The binder covered a largely helical face of a DUF6966 domain-containing protein from Mycobacterium sp. 852002-51163_SCH5372311. Arginines lined this surface, with small alanines between them and a loop tryptophan to one side. The structures and effects described here were all computed, and none was checked by experiment.

Target sequence: MINAMQTDGTGRDRDVEVPPDLLSALNALIERLPAIDVGTGWTDGERWAARLTASRRRIARGDPYGVNDLLAAFGGMGSFSDLYLDDDLDGLRSRVAAIAYETARRLGIQA

Starting binder, a minibinder of 86 residues: SITLEELERILGEQFKELFARMADVETTDELIALIAEVMGVSEEEVRGYAEEIERRSGSPNMPLPNLADQIFDAIRLQRRREHLAA

In the starting design, the binder's first helix laid Phe15 against target Trp42, Arg47, Ala50 and Arg51, and Phe19 against Arg51. In the following loop, binder Asp24 paired with target Arg61. From the fourth helix, binder Asp69 and Asp73 formed salt bridges with target Arg47, and Asp69 also reached Arg51.

In the first trial, changing phenylalanine 19 to aspartate was predicted to be very harmful. The ring had rested on target Arg51, and without it the model could not place the binder reliably. Although aspartate can pair with arginine, this site probably needed a broad nonpolar surface more than a complementary charge.

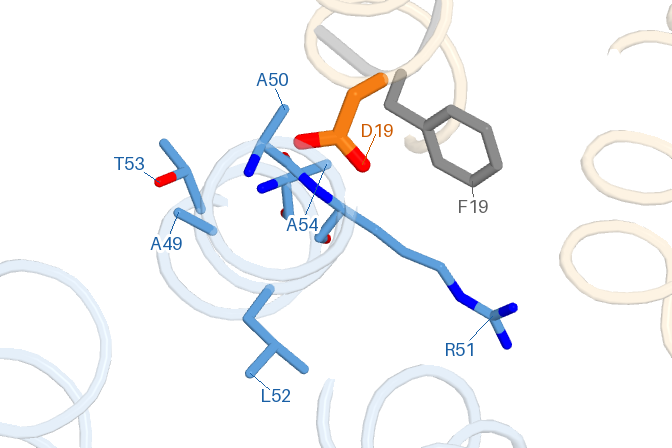
Phenylalanine 19 to aspartate, overlaid on the earlier pose near target Ala50, Arg51 and Ala54, with the old side chain gray, the new one orange and target residues blue. In every panel, a dashed line is a polar contact in that particular model; the description keeps to bonds found in a majority of the models.

Changing phenylalanine 15 to leucine made the modelled interaction much weaker. Of the target residues touched by the ring, leucine kept only Arg47, and binder Phe72 also lost contact with target Trp42. A smaller, branched side chain apparently could not span this patch.

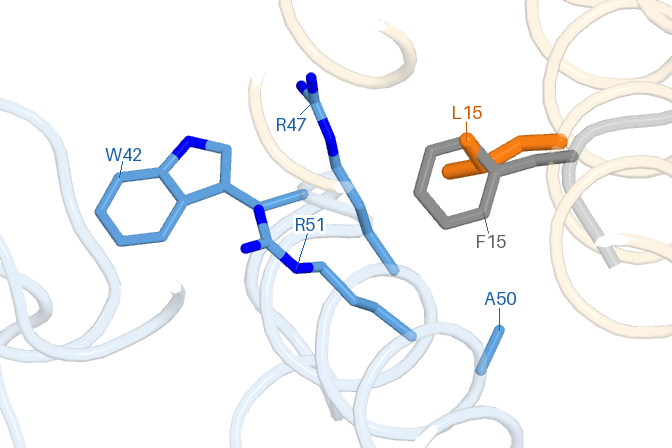
Phenylalanine 15 to leucine, with target Trp42, Arg47, Ala50 and Arg51.

The next trial combined glutamate 26 to aspartate with proline 65 to asparagine, and the pair was computed to be favorable. Binder Glu26 had made no lasting contact, whereas Asp26 formed a salt bridge with target Arg58. Binder Pro65 had only grazed the target, whereas Asn65 hydrogen-bonded to the target's Asp69. The backbone of binder Met22 and Ala23 also gained hydrogen bonds to target Arg58, and binder Phe19 reached target Ala50. Either edit could have been responsible, and both were carried forward as the running best.

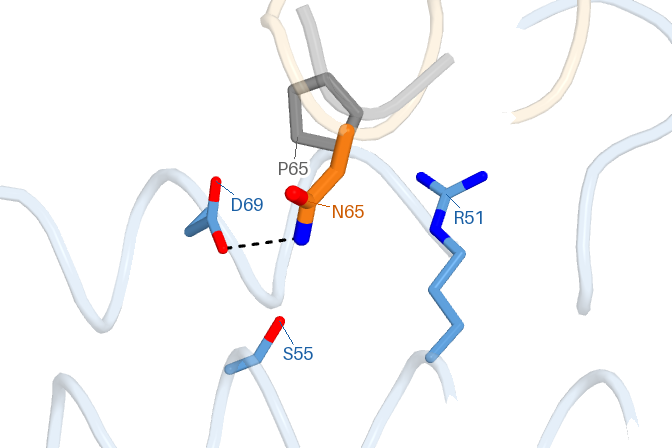
Proline 65 to asparagine, with target Arg51, Ser55 and Asp69.

With aspartate 26 changed to serine, the design was less likely to bind, by the model. The salt bridge to target Arg58 gave way to a glancing contact. Since glutamate had not held this arginine steadily either, the position seemed to suit a negative charge on a short side chain.

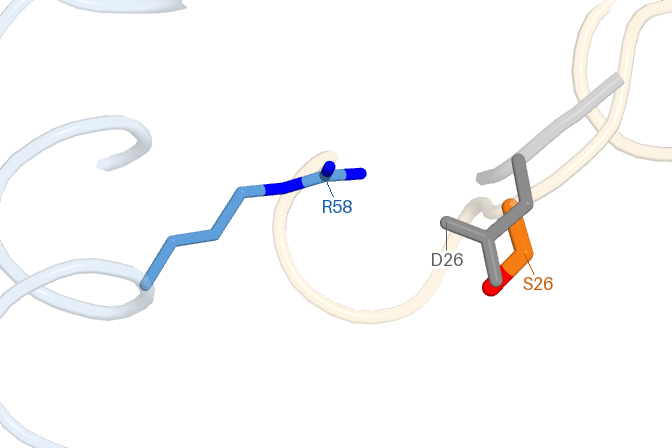
Aspartate 26 to serine, with target Arg58.

Phenylalanine 15 to serine, together with lysine 16 to proline, was computed to be highly unfavorable. No dependable binding arrangement emerged. The edits removed both the ring lying on target Trp42, Arg47 and Ala50 and the lysine that paired with target Glu46. Proline may also have disrupted the first helix, but these effects could not be separated.

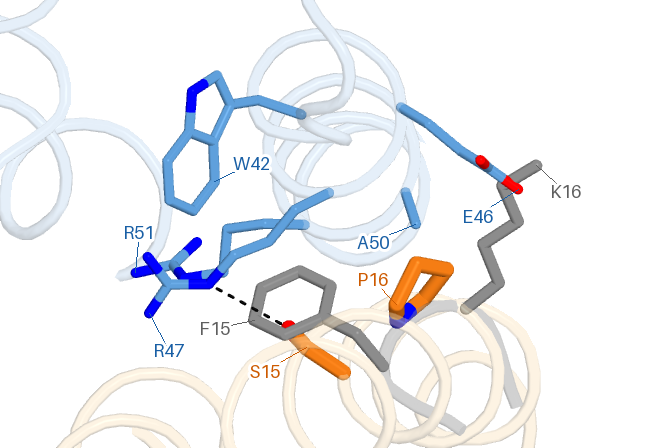
Phenylalanine 15 to serine and lysine 16 to proline, with target Trp42, Glu46, Arg47, Ala50 and Arg51.

The modelled interaction also became far weaker when proline 63 was changed to leucine. This binder loop residue had sat against target Ala72, while leucine lay against target Tyr65 and Asn68 instead. Despite some new contacts elsewhere, binder Phe15 left target Trp42, and binder Met22 and Ala23 lost their backbone hydrogen bonds to target Arg58. The compact, rigid proline may have helped to seat the whole binder.

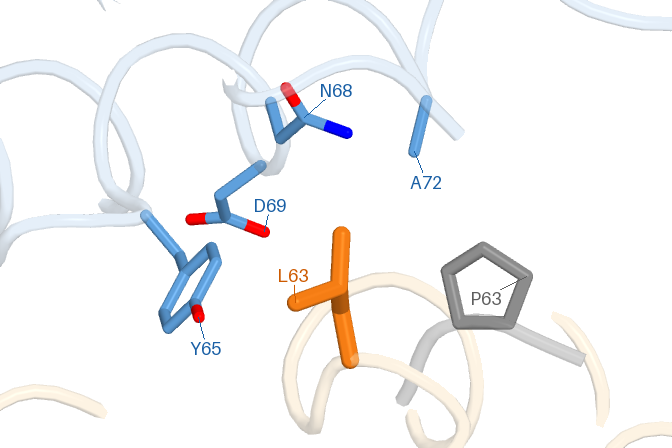
Proline 63 to leucine, with target Tyr65, Asn68, Asp69 and Ala72.

Phenylalanine 72 to tyrosine was predicted to be harmless, though no improvement. In the running best, binder Phe72 had no persistent target contact. Tyrosine reached target Arg47, but binder Phe15 lost Trp42 on the target, and the gain and loss may have cancelled. Phenylalanine was retained.

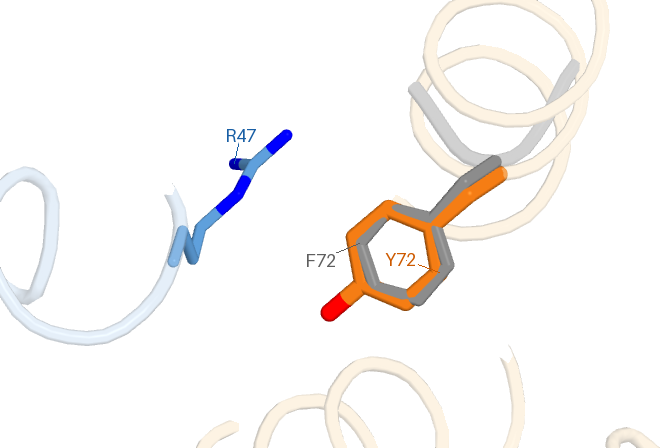
Phenylalanine 72 to tyrosine, with target Arg47.

Pairing phenylalanine 15 to leucine with asparagine 65 to aspartate left the design much less likely to bind, by the model, and its position on the target was uncertain. Leucine alone had already been damaging in the starting design. Aspartate would also put a negative charge where binder Asn65 had hydrogen-bonded to the target's Asp69, a plausible repulsion that this trial did not isolate.

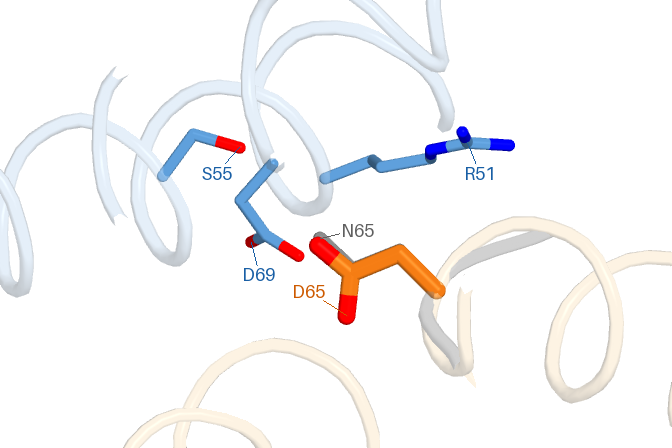
Asparagine 65 to aspartate, overlaid on the earlier pose near target Arg51, Ser55 and Asp69.

Changing phenylalanine 72 to tryptophan left the modelled interaction about the same and was not carried forward. The larger ring met target Arg47, which lost both its salt bridge with binder Asp73 and its like-charged neighbor, binder Arg76. Position 72 thus appeared to tolerate different aromatic rings without profiting from them.

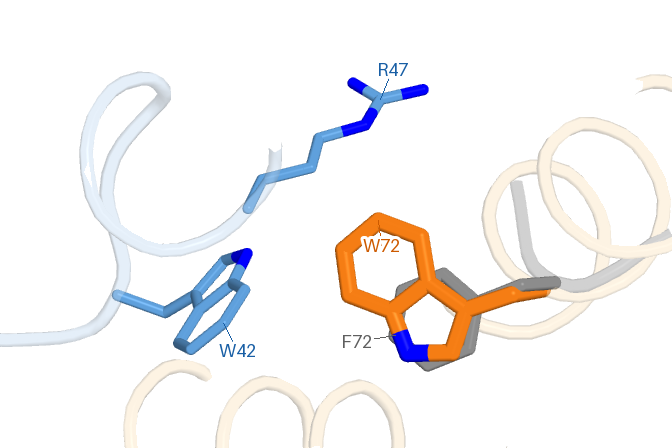
Phenylalanine 72 to tryptophan, with target Trp42 and Arg47.

Alanine 23 to glutamate was predicted to be harmful. Binder Ala23 had touched target Arg57 and made backbone hydrogen bonds to Arg58 and Arg61. Glutamate kept the Arg57 and Arg61 contacts but lost the bond to Arg58, while binder Asp26 came close to the similarly charged target Asp63. Even among arginines, the fit of this loop seemed to matter more than added negative charge.

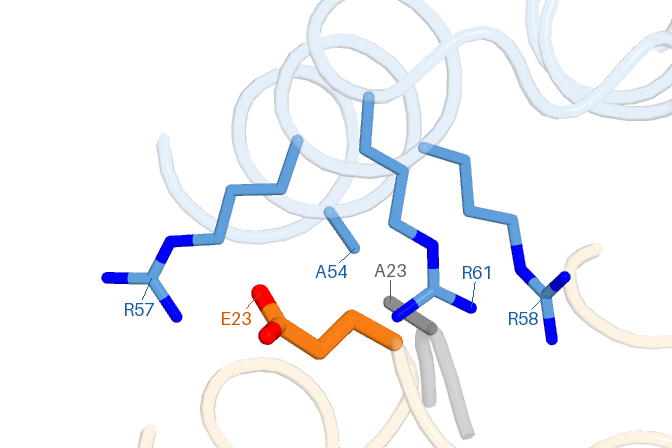
Alanine 23 to glutamate, with target Ala54, Arg57, Arg58 and Arg61.

Lysine 16 to asparagine was computed to be neutral, so the running best stood. The lysine had lain against target Glu46 and formed a salt bridge with it, while asparagine only brushed target Trp42, Glu46 and Ala50. That bridge probably contributed little, as is common for ion pairs exposed to water.

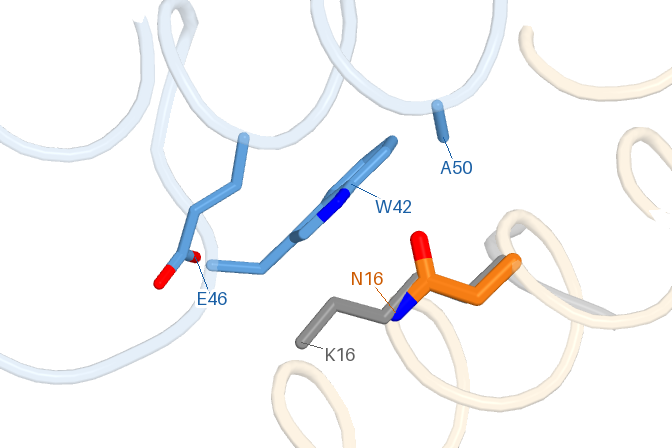
Lysine 16 to asparagine, with target Trp42, Glu46 and Ala50.

After phenylalanine 19 was changed to leucine, the modelled interaction was much weaker. Leucine kept contact with target Arg51 but not Ala50, and the binder shifted. Binder Phe15 slipped off target Trp42 and Ala50, and binder Ala20 lost its backbone hydrogen bond to target Arg57. New contacts between binder Glu8 and target Thr43 did not compensate. Taken with the aspartate result, this suggested that position 19 needed a large, flat side chain as well as a nonpolar one.

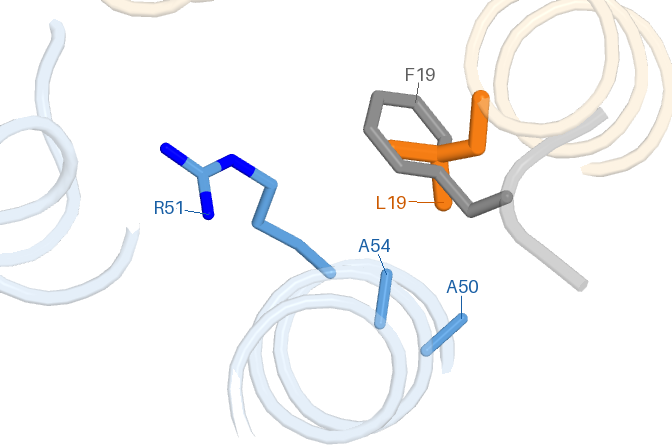
Phenylalanine 19 to leucine, with target Ala50, Arg51 and Ala54.

Glutamate 5 to methionine, combined with aspartate 26 to phenylalanine, was predicted to be severely harmful. The model found no convincing placement for the binder. Its Glu5 had only skimmed target Thr40, whereas its Asp26 had held target Arg58. The serine trial made loss of that salt bridge a likely contributor, although methionine was not tried alone.

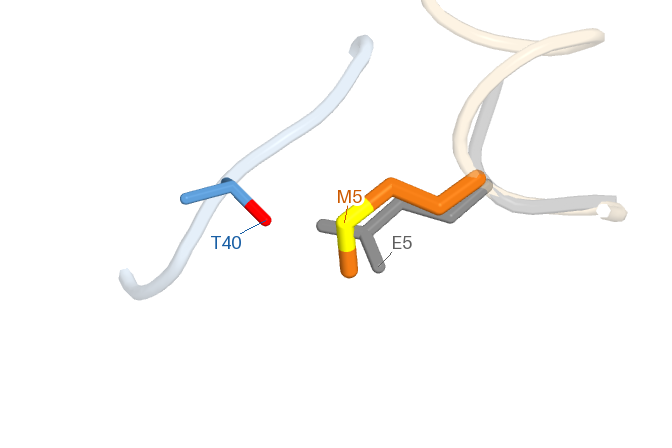
Glutamate 5 to methionine, overlaid on the earlier pose near target Thr40.

Changing phenylalanine 19 to tryptophan made the design more likely to bind, by the model. Tryptophan kept the contacts with target Ala50 and Arg51 and extended to Ala54. The small alanines probably left room for the wider ring, which could also lie along the arginine. Binder Glu8 gained a backbone hydrogen bond with target Trp42, although binder Asp26 drew near the negative charge of target Asp63. This variant became the running best.

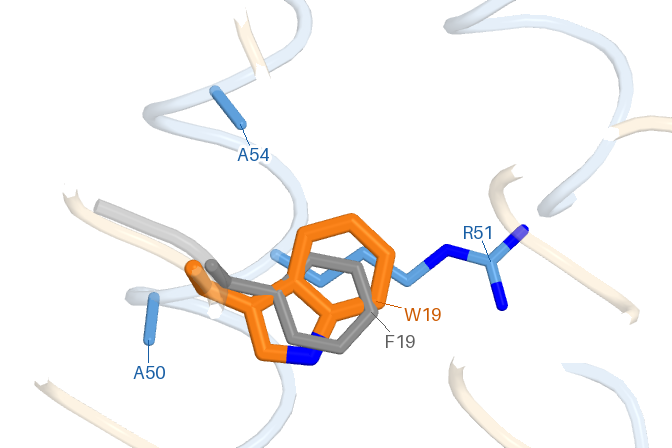
Phenylalanine 19 to tryptophan, with target Ala50, Arg51 and Ala54.

Alanine 23 to proline was predicted to be harmless but brought no clear gain, and alanine stayed. Proline preserved the contact with target Arg57 and the backbone hydrogen bonds to Arg58 and Arg61, while adding nonpolar contact with Ala54 and Arg58. Unlike glutamate, this compact residue seemed to fit without disturbing the loop.

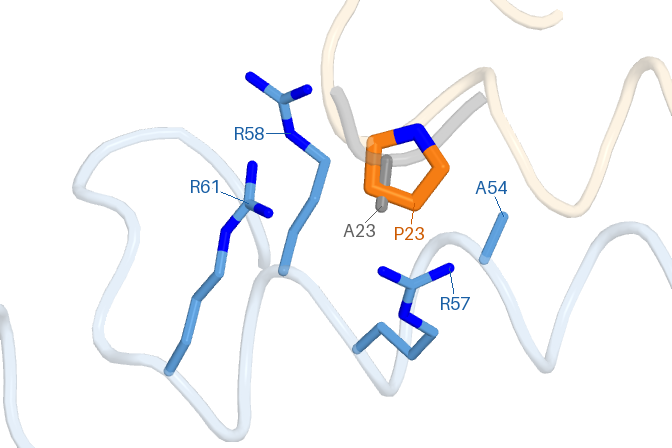
Alanine 23 to proline, with target Ala54, Arg57, Arg58 and Arg61.

Asparagine 65 to valine, made alongside asparagine 66 to proline, was computed to be strongly unfavorable. The binder no longer had a well-defined position. In the running best, binder Asn65 hydrogen-bonded to target Ser55, while binder Asn66 bonded to target Arg51 and the backbone of Ala72. Neither replacement side chain could make such bonds, and proline may have strained the fourth helix, but the share of each edit remained unknown.

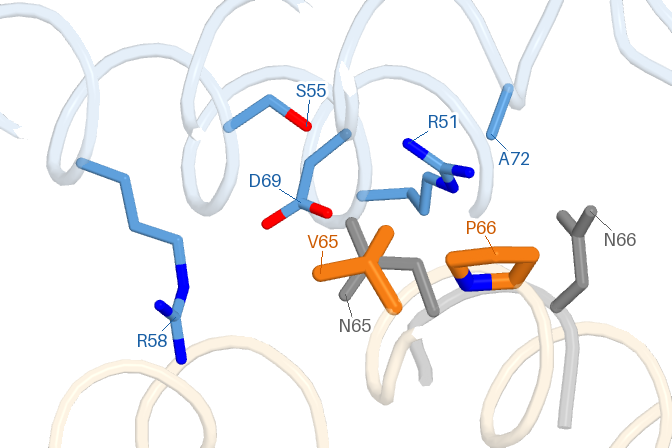
Asparagine 65 to valine and asparagine 66 to proline, with target Arg51, Ser55, Arg58, Asp69 and Ala72.

The best design overall therefore carried three edits: glutamate 26 to aspartate, proline 65 to asparagine and phenylalanine 19 to tryptophan. Its interface was modelled with confidence, and it was predicted to be more likely to bind than the starting design.

Final sequence: SITLEELERILGEQFKELWARMADVDTTDELIALIAEVMGVSEEEVRGYAEEIERRSGSPNMPLNNLADQIFDAIRLQRRREHLAA

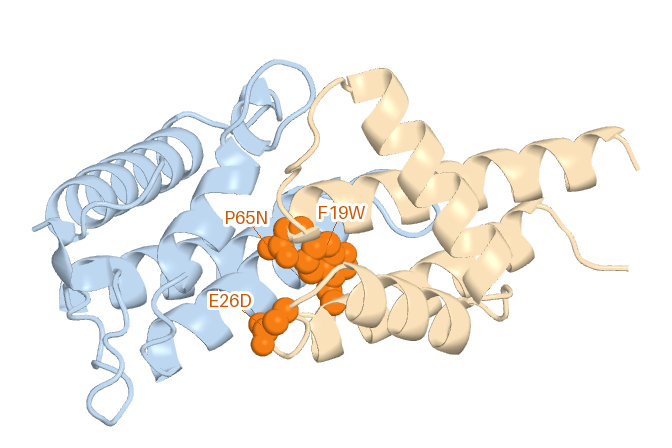
The whole final complex, with the target pale blue, the binder pale orange and the side chains that differ from the start as orange spheres.

The predictions favored large aromatic side chains on the binder's first helix: phenylalanine at position 15 against target Trp42, Arg47 and Ala50, and tryptophan at 19 across Ala50, Arg51 and Ala54. In the following loop, they favored a compact residue at 23 and aspartate at 26 to pair with target Arg58. Proline suited position 63 against target Ala72, and hydrogen-bonding asparagines appeared to suit 65 and 66, although neither was varied alone. Binder Asp24, Asp69 and Asp73 supplied further salt bridges to the target's arginines but were never edited. Binder positions 16 and 72 tolerated some change. The predictions argued against smaller side chains at 15 or 19, glutamate at 23, loss of the charge at 26 and leucine at 63.